The target is a putative bacterial toxin-antitoxin system toxin component of the PIN family.

Target sequence: MKVIIDTNVLLSAAWKDKTPEEVVLWILSQDDWEWVVSEDILTEYREVIHREKFGLDSEILDRWETIIRELTTLIDINIDIEFPRDKRDAKFLACALISQADYFITGDKDFSEAKKIINTTVISVSAFKNLVIQK

Starting nanobody, numbered sequentially along the chain: EVQLVESGGGLVQAGGSLRLSCAASGRPFSDFIFGWFRQAPGKERTFVARITKKLNITYYADSVKGRFTISRDNAKNTVYLQMNSLKPEDTAIYYCAAIYVDLEYGVTFYWGQGTQVTVSS

Predicted starting complex, target first:
Amino acid sequence: MKVIIDTNVLLSAAWKDKTPEEVVLWILSQDDWEWVVSEDILTEYREVIHREKFGLDSEILDRWETIIRELTTLIDINIDIEFPRDKRDAKFLACALISQADYFITGDKDFSEAKKIINTTVISVSAFKNLVIQK
Amino acid sequence: EVQLVESGGGLVQAGGSLRLSCAASGRPFSDFIFGWFRQAPGKERTFVARITKKLNITYYADSVKGRFTISRDNAKNTVYLQMNSLKPEDTAIYYCAAIYVDLEYGVTFYWGQGTQVTVSS
């Protein structure tokens, strides 16, 4: 199983929000699940978790920095695919297409246009916990 | 306390082979994900290979796929990296890592001291 995680879900997990953290740790604990990323996604992850306004402790930052660098699977996105109606999320949708990701864990977003070309299940953190972890 | 000791590094000619070993002690060996990482001079440490806890699923960096094989022997508490068809760009310090995922307390990395691999042309 391959999963893509939205930056906001990662940030919530790093802030120790209960459900986001549980979901990310569960994925990392499963032998047959991969957290997939691209270079662009990793760049965004690293930029966002280091923003001073979020106030993350240095030990928490070091831990999550190591996690995203060492426990993710890097996917090479060597094609230029555009998502004109979903520009903010284009890097995640491109990664979903190329990696054949099973899930994209994000907030309550509607990707009706992108779902015409990707087969990835777009799912909320709470829905993933209730339907995938607890099923 | 978890301790990791790497061995098996050395000098080898391009096209040659080496087998790295990582002996683990402290916590039960079966509780860990294991990985091999490498660091060339002046570079960041980078992922080489990882093997999962129970199903022994393996993952490799693209640069080593088909040449390197990670394995684990739970009876000997040892992780291996078989490196074949070595290239000069494989020259680095190789680190073993034990990775513990606790659903309440998070992820902990334990690192060995590293073993040098030098591939000459």

All structures and binding effects here were predicted from computer models of the interface, not measured.

The first mutant carried aspartate in place of the nanobody's Asn56, glutamine in place of both Tyr59 and Leu103, and tyrosine in place of Phe109. In CDR2, Asn56 had grazed the target's Asp31, while Tyr59 had hydrogen-bonded to that residue's backbone and lain against Glu34. In CDR3, Leu103 had touched the target's Leu25, and Phe109 its Thr66, Ile67, Glu70 and Leu71. Predicted binding dropped sharply. No reliable complex emerged, so no single mutation could be blamed, and the starting design remained the current lead.

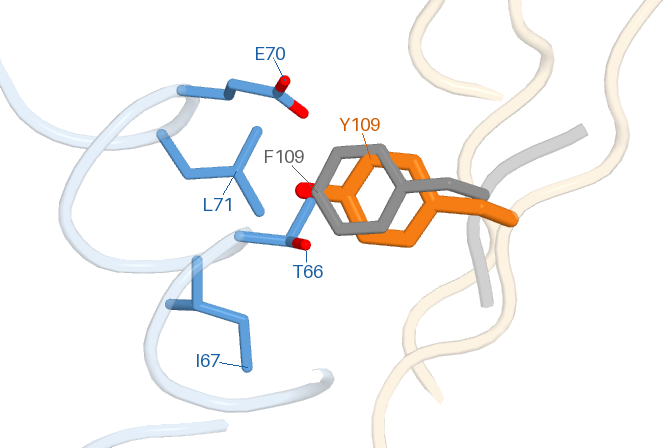
Tyrosine in place of Phe109 near the target's Thr66, Ile67, Glu70 and Leu71, with the old side chain gray, the new one orange and target residues blue. These views use one predicted model apiece and draw its polar contacts as dashes; only those that persist from model to model count as bonds in the text.

The second mutant had lysine in place of Thr52, tyrosine in place of Ile99, methionine in place of Leu103 and serine in place of Thr108. Thr52 had hydrogen-bonded to the target's Asp31, Ile99 and Leu103 had touched its Leu71 and Leu25 respectively, and Thr108 had made no lasting contact. This mutant was predicted to bind more tightly and became the current lead. Lys52 hydrogen-bonded to the target backbone at Gln30 and Trp33, Tyr99 covered Glu70 as well as Leu71, and Met103 spread across Glu22, Leu25 and Trp26. Longer reach probably helped, although the credit belonged to the set.

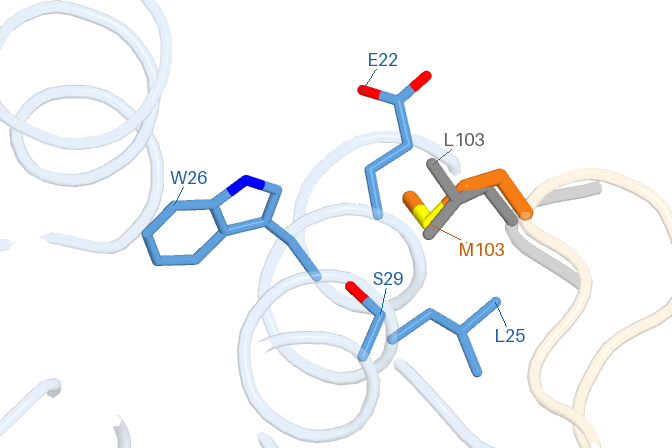
Methionine in place of Leu103, with the target's Glu22, Leu25, Trp26 and Ser29.

Next came isoleucine in place of Arg50, serine in place of Tyr59, and tyrosine in place of both Gly106 and Phe109. Arg50, in CDR2, had hydrogen-bonded to the target backbone at Glu70 and Thr72. Tyr59 had touched the target's Glu34 and Thr73, Gly106 had brushed Leu25, and Phe109 had rested on Thr66, Ile67 and Leu71. The prediction was a large regression from the current lead, with no dependable binding geometry. Isoleucine cannot supply arginine's hydrogen bonds, but any of the mutations might have contributed.

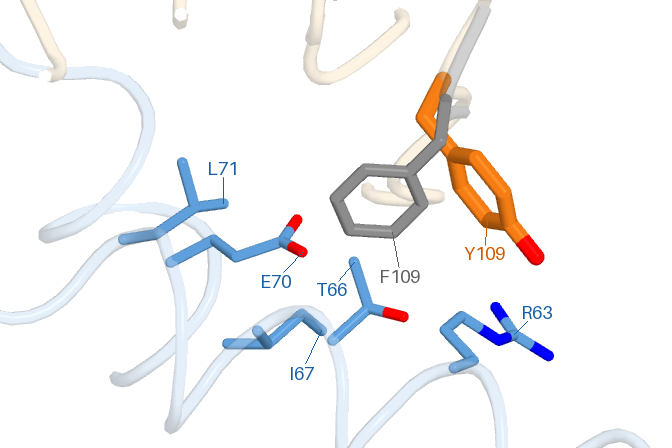
Tyrosine in place of Phe109, with the target's Arg63, Thr66, Ile67, Glu70 and Leu71.

Asparagine in place of Arg50 then changed only the residue that bonded to the target backbone at Glu70 and Thr72. In short, predicted binding was much worse. Asn50 made no lasting contact, and the nanobody's Lys52 lost its bond to the target's Trp33. Asparagine can donate hydrogen bonds, but it was probably too short to reach these carbonyls, and it lacked arginine's charge.

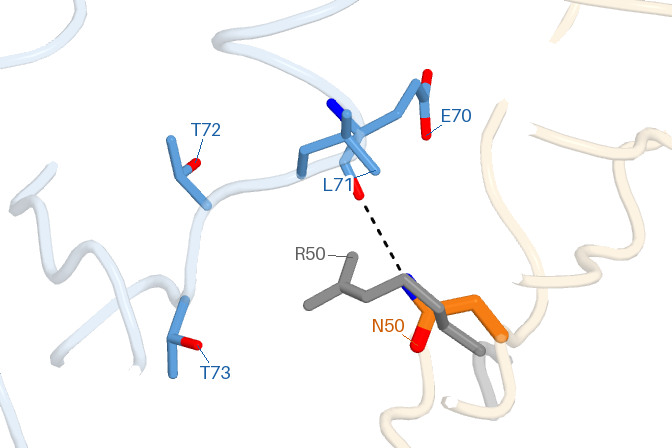
Asparagine in place of Arg50, with the target's Glu70, Leu71, Thr72 and Thr73.

Another mutant combined glutamate in place of the nanobody's own Asp31, a CDR1 residue without steady contacts, with threonine in place of Lys52, leucine in place of Met103 and tryptophan in place of Phe109. Lys52 had bonded to the target's Gln30 and Trp33, Met103 had spanned Glu22, Leu25 and Trp26, and Phe109 had met Thr66, Ile67 and Leu71. Judged against the current lead, the set diminished predicted binding. Thr52 and Leu103 fell back on the target's Asp31 and Leu25, while Trp109 shifted to its Asp62, Arg63 and Thr66. Any of these rearrangements could have been costly.

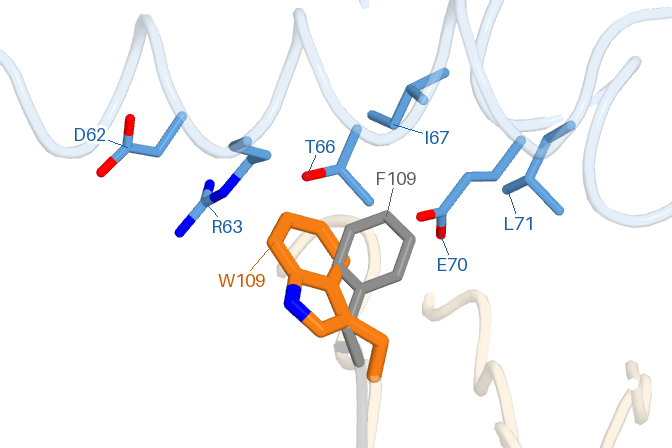
Tryptophan in place of Phe109, with the target's Asp62, Arg63, Thr66, Ile67, Glu70 and Leu71.

Isoleucine in place of Arg50 was next paired with isoleucine in place of Val107. Arg50 had bonded to the target's Glu70 and Thr72, while Val107 had lain against Ile67 and bonded through its backbone to Arg63. With both mutations present, modelled binding was far weaker than for the current lead, and the complex was uncertain. Losing arginine might have sufficed, so the larger residue at 107 could not be judged separately.

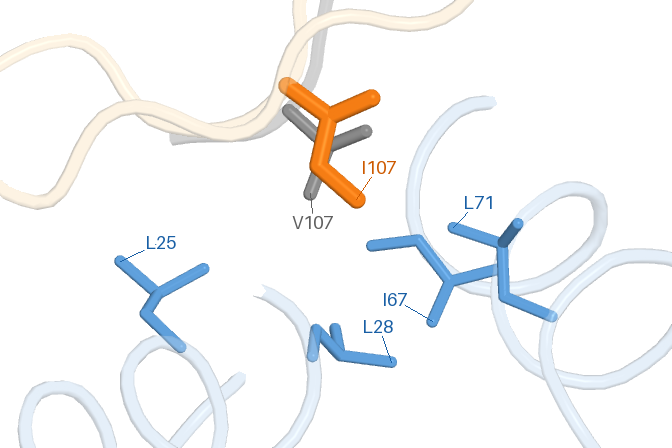
Isoleucine in place of Val107, with the target's Leu25, Leu28, Ile67 and Leu71.

The following mutant had tryptophan in place of Gly106, which had skimmed the target's Leu25, and glutamate in place of Val107, which had contacted Ile67 and Arg63. Predicted binding fell steeply, and the model offered no trustworthy arrangement. A bulky ring might have distorted CDR3, or a carboxylate might have been poorly suited to the nonpolar surface around Ile67.

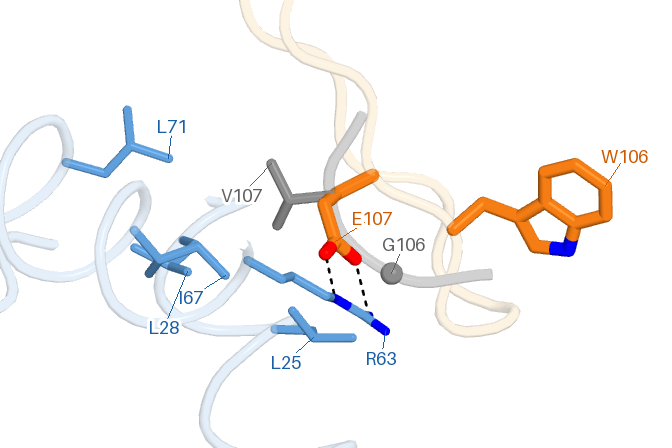
Glutamate in place of Val107 and tryptophan in place of Gly106, with the target's Leu25, Leu28, Arg63, Ile67 and Leu71.

Serine in place of Phe109 removed a ring that had rested on the target's Thr66, Ile67 and Leu71. The mutant was predicted to bind more tightly and took over as the current lead. Ser109 only grazed Thr66, while the nanobody's Arg50 gained a hydrogen bond to the target's Thr73. The lost contacts did not explain the gain, but a smaller residue may have let neighbouring side chains settle more favorably.

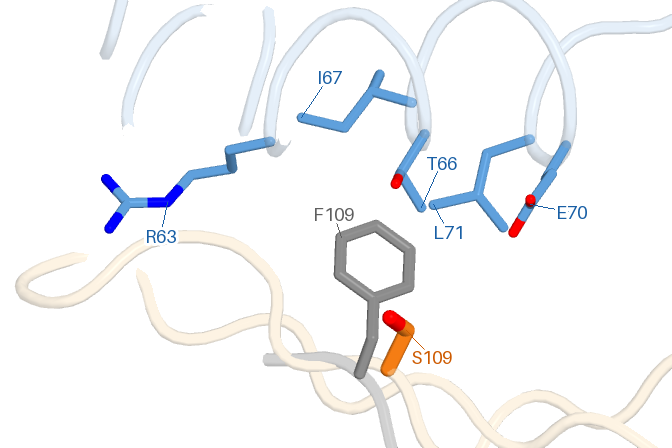
Serine in place of Phe109, with the target's Arg63, Thr66, Ile67, Glu70 and Leu71.

Serine in place of Asn56 altered a CDR2 residue that had no steady contact in the current lead. The prediction showed essentially no change, and the mutation was not retained. Ser56 also stayed clear of the target, and contact with the target's Asp31 merely passed from the nanobody's Leu55 to Lys54. Either small polar side chain appeared acceptable.

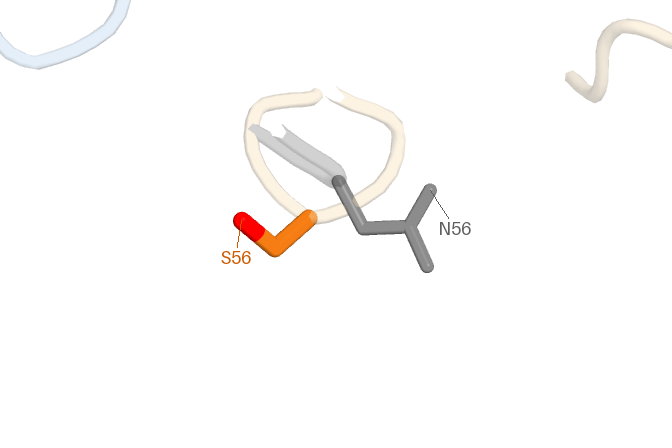
Serine in place of Asn56, with no target residue near enough to be drawn.

Serine was then put in place of Tyr99, which had hydrogen-bonded to the target's Glu70 and lain across Glu70 and Leu71. In a word, the computed outcome was worse. Ser99 kept the hydrogen bond and touched Leu71, and the nanobody's Trp111 gained a bond to Glu70, but position 99 no longer covered that glutamate. The broad aromatic face evidently offered something that a hydroxyl alone did not.

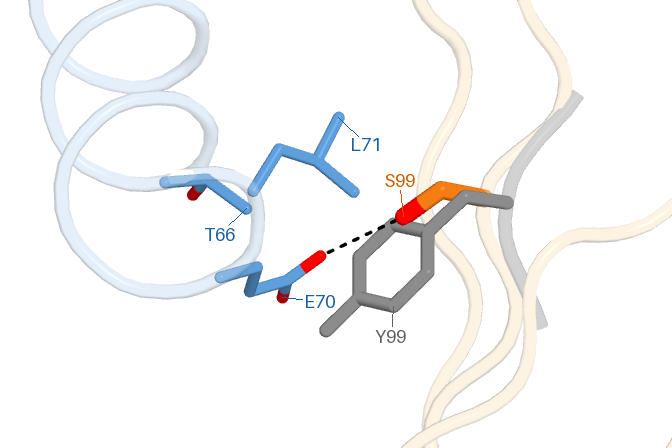
Serine in place of Tyr99, with the target's Thr66, Glu70 and Leu71.

Serine in place of Gly106 added a side chain where the loop had just brushed the target's Leu25. Compared with the current lead, it reduced predicted binding, even though Ser106 made a new contact with the target's Arg63. The loop may have needed glycine's conformational freedom or small size, which would also fit the earlier mutants bearing tyrosine or tryptophan here.

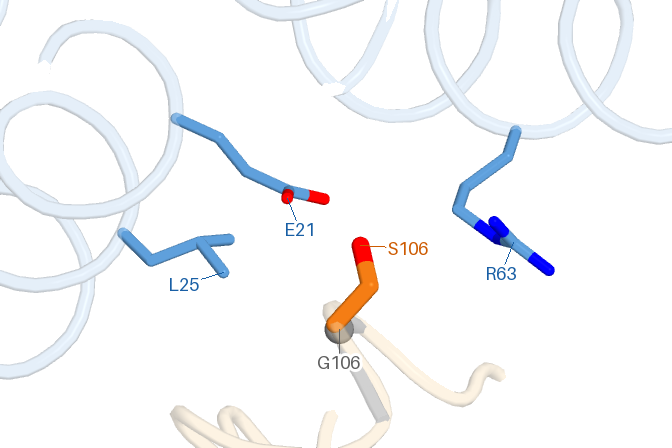
Serine in place of Gly106, with the target's Glu21, Leu25 and Arg63.

The next mutant had glutamate in place of the nanobody's noncontacting Asp31, threonine in place of Lys52, isoleucine in place of Tyr99 and leucine in place of Met103. The last three residues had engaged the target around Gln30, Glu70 and Leu25, respectively. With these mutations, predicted binding was far weaker, and no credible complex formed. Shortening side chains at several contact sites together was the likely cause.

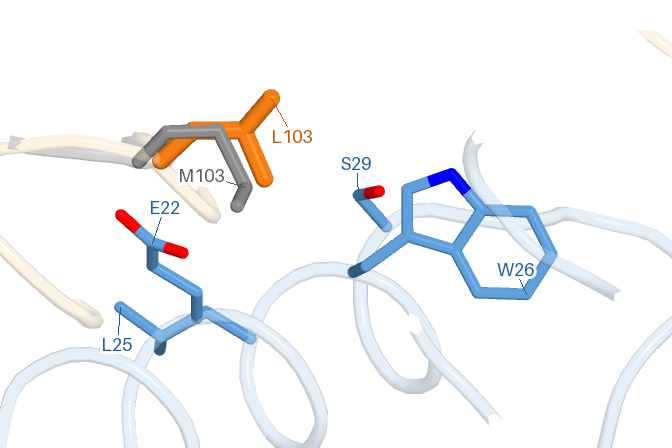
Leucine in place of Met103, with the target's Glu22, Leu25, Trp26 and Ser29.

A related mutant again had threonine in place of Lys52, isoleucine in place of Tyr99 and leucine in place of Met103, at those same contact sites, now with threonine in place of Pro28, a CDR1 residue with no steady contact. Modelled binding dropped greatly. Thr52, Ile99 and Leu103 touched only the target's Asp31, Leu71 and Leu25, respectively, and the nanobody's Lys53 lost its backbone bond to that aspartate. The shrunken interface plausibly accounted for the decline.

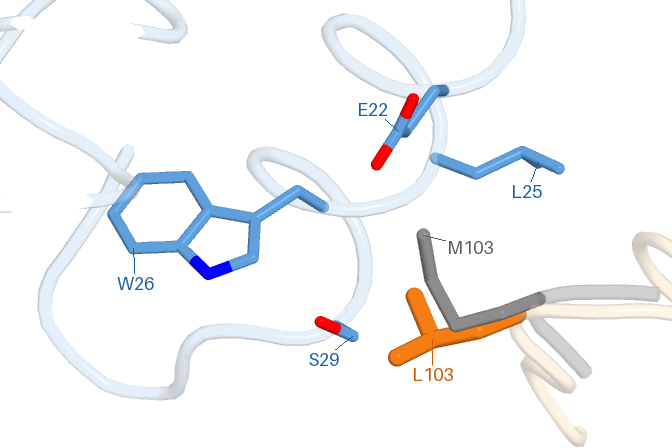
Leucine in place of Met103, near the target's Glu22, Leu25, Trp26 and Ser29.

Threonine in place of Lys52 and isoleucine in place of Tyr99 were then examined as a pair. Lysine had bonded to the target backbone at Gln30 and Trp33, and tyrosine to Glu70. The mutant was expected to bind far more loosely than the current lead. Those bonds disappeared, as did the bonds from the nanobody's Arg50 to the target's Thr72 and Thr73. The pair thus sufficed for a large loss even with Met103 present, perhaps partly because it supported Arg50.

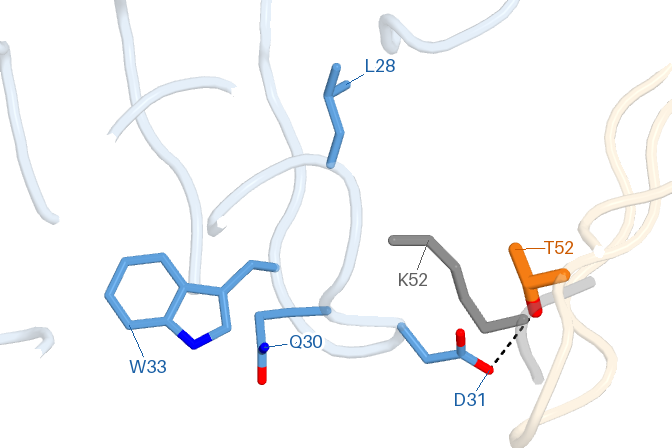
Threonine in place of Lys52, with the target's Leu28, Gln30, Asp31 and Trp33.

Another CDR2 mutant carried proline in place of Lys53, whose backbone had bonded to the target's Asp31, and alanine in place of Thr58, which had no lasting contact. The prediction was an improvement, making this the current lead. Pro53 only skimmed the aspartate, but the backbone of the nanobody's Asn56 now bonded to it, and Lys52 gained a bond to the target backbone at Leu28. Proline may have stiffened the loop in a useful shape, although its effect was not separated from that of Ala58.

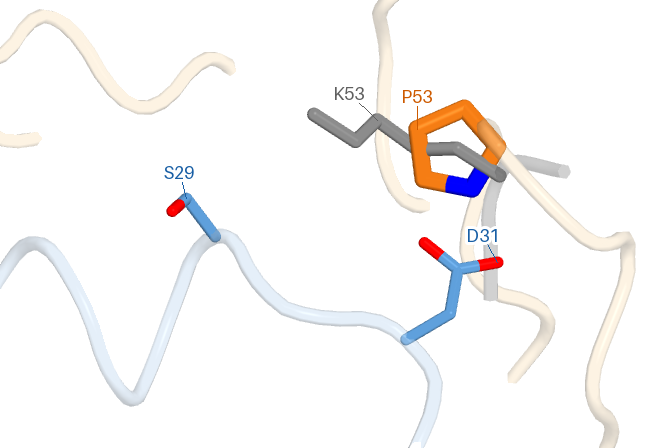
Proline in place of Lys53, with the target's Ser29 and Asp31.

There followed leucine in place of both Pro53 and Tyr99, tyrosine in place of Leu55, and arginine in place of Met103. Pro53 had grazed the target's Asp31, and Leu55 had lain against it and bonded to it through the backbone. Tyr99 had covered the target's Glu70 and Leu71, and Met103 its Glu22, Leu25 and Trp26. In brief, predicted binding was much worse, with no reliable placement of the nanobody. Losing the tyrosine or placing a charge against Leu25 and Trp26 were possible causes among several.

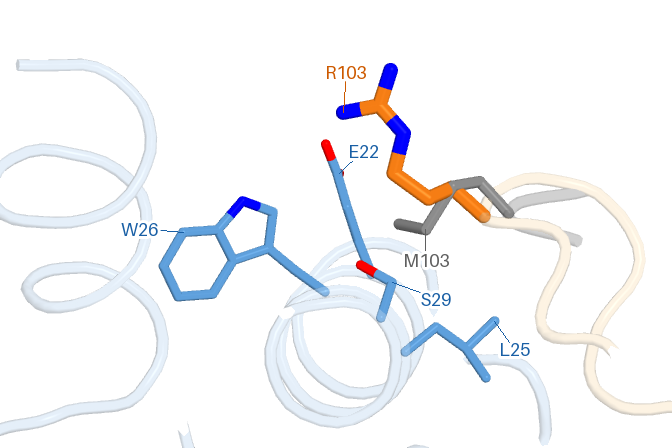
Arginine in place of Met103, with the target's Glu22, Leu25, Trp26 and Ser29.

Threonine in place of Lys52 and isoleucine in place of Tyr99 were revisited in the new lead, where lysine bonded to the target backbone at Leu28, Gln30 and Trp33, and tyrosine to Glu70. Judged against that lead, the pair diminished predicted binding. Thr52 reached only the target's Asp31 and Ile99 only Leu71, while the nanobody's Asn56 lost its backbone bond. The reshaped loop apparently still depended on at least one of the longer side chains.

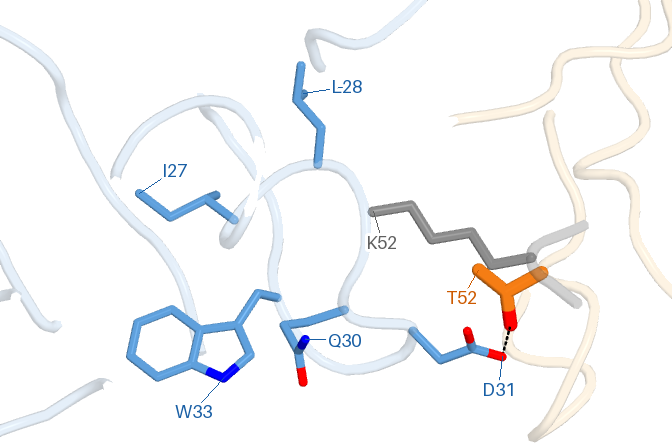
Threonine in place of Lys52, with the target's Ile27, Leu28, Gln30, Asp31 and Trp33.

Asparagine was also put in place of Arg50 in this background, where arginine bonded to the target backbone at Glu70 and Thr72 and touched Leu71. With this mutation, modelled binding was weaker than for the current lead. Asn50 again made no steady contact, and although the nanobody's Lys54 gained a bond to the target's Ser29, Lys52 lost its bonds to Leu28 and Gln30. Arg50 therefore seemed to help position its neighbour as well as to grip the target.

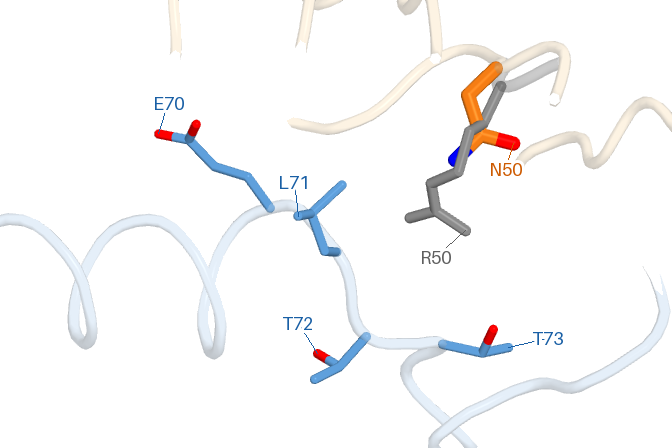
Asparagine in place of Arg50, near the target's Glu70, Leu71, Thr72 and Thr73.

The best design overall carried Lys52, Pro53, Ala58, Tyr99, Met103, Ser108 and Ser109. It had a confidently modelled interface and was predicted to bind far better than the starting nanobody.

Final sequence: EVQLVESGGGLVQAGGSLRLSCAASGRPFSDFIFGWFRQAPGKERTFVARIKPKLNIAYYADSVKGRFTISRDNAKNTVYLQMNSLKPEDTAIYYCAAYYVDMEYGVSSYWGQGTQVTVSS

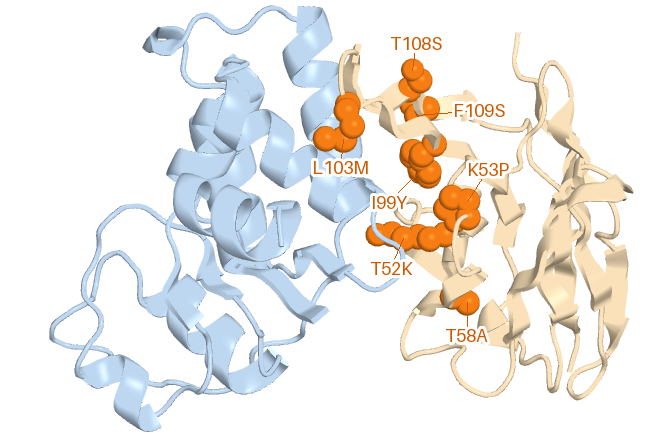
The final complex, with the target pale blue, the nanobody pale orange and side chains that differ from the start as orange spheres.

For this target, the predictions favored long, positively charged hydrogen-bond donors in CDR2. Arg50 reached the target backbone at Glu70 and Thr72, and Lys52 reached it at Leu28, Gln30 and Trp33. They also favored a loop that presented the backbone of residues 54 to 56 to the target's Asp31, as it did with Pro53 and Ala58 together. In CDR3, they favored tyrosine at 99 over the target's Glu70 and Leu71, glycine at 106, and small serine rather than phenylalanine at 109. Nonpolar side chains completed the modelled interface, with Val101, Met103 and Val107 against the target helices bearing Leu25, Trp26, Leu28 and Ile67, though these were never varied singly. The predictions argued against shortening Arg50, losing the ring at 99, giving up Lys52 and Tyr99 together, or adding a side chain at 106.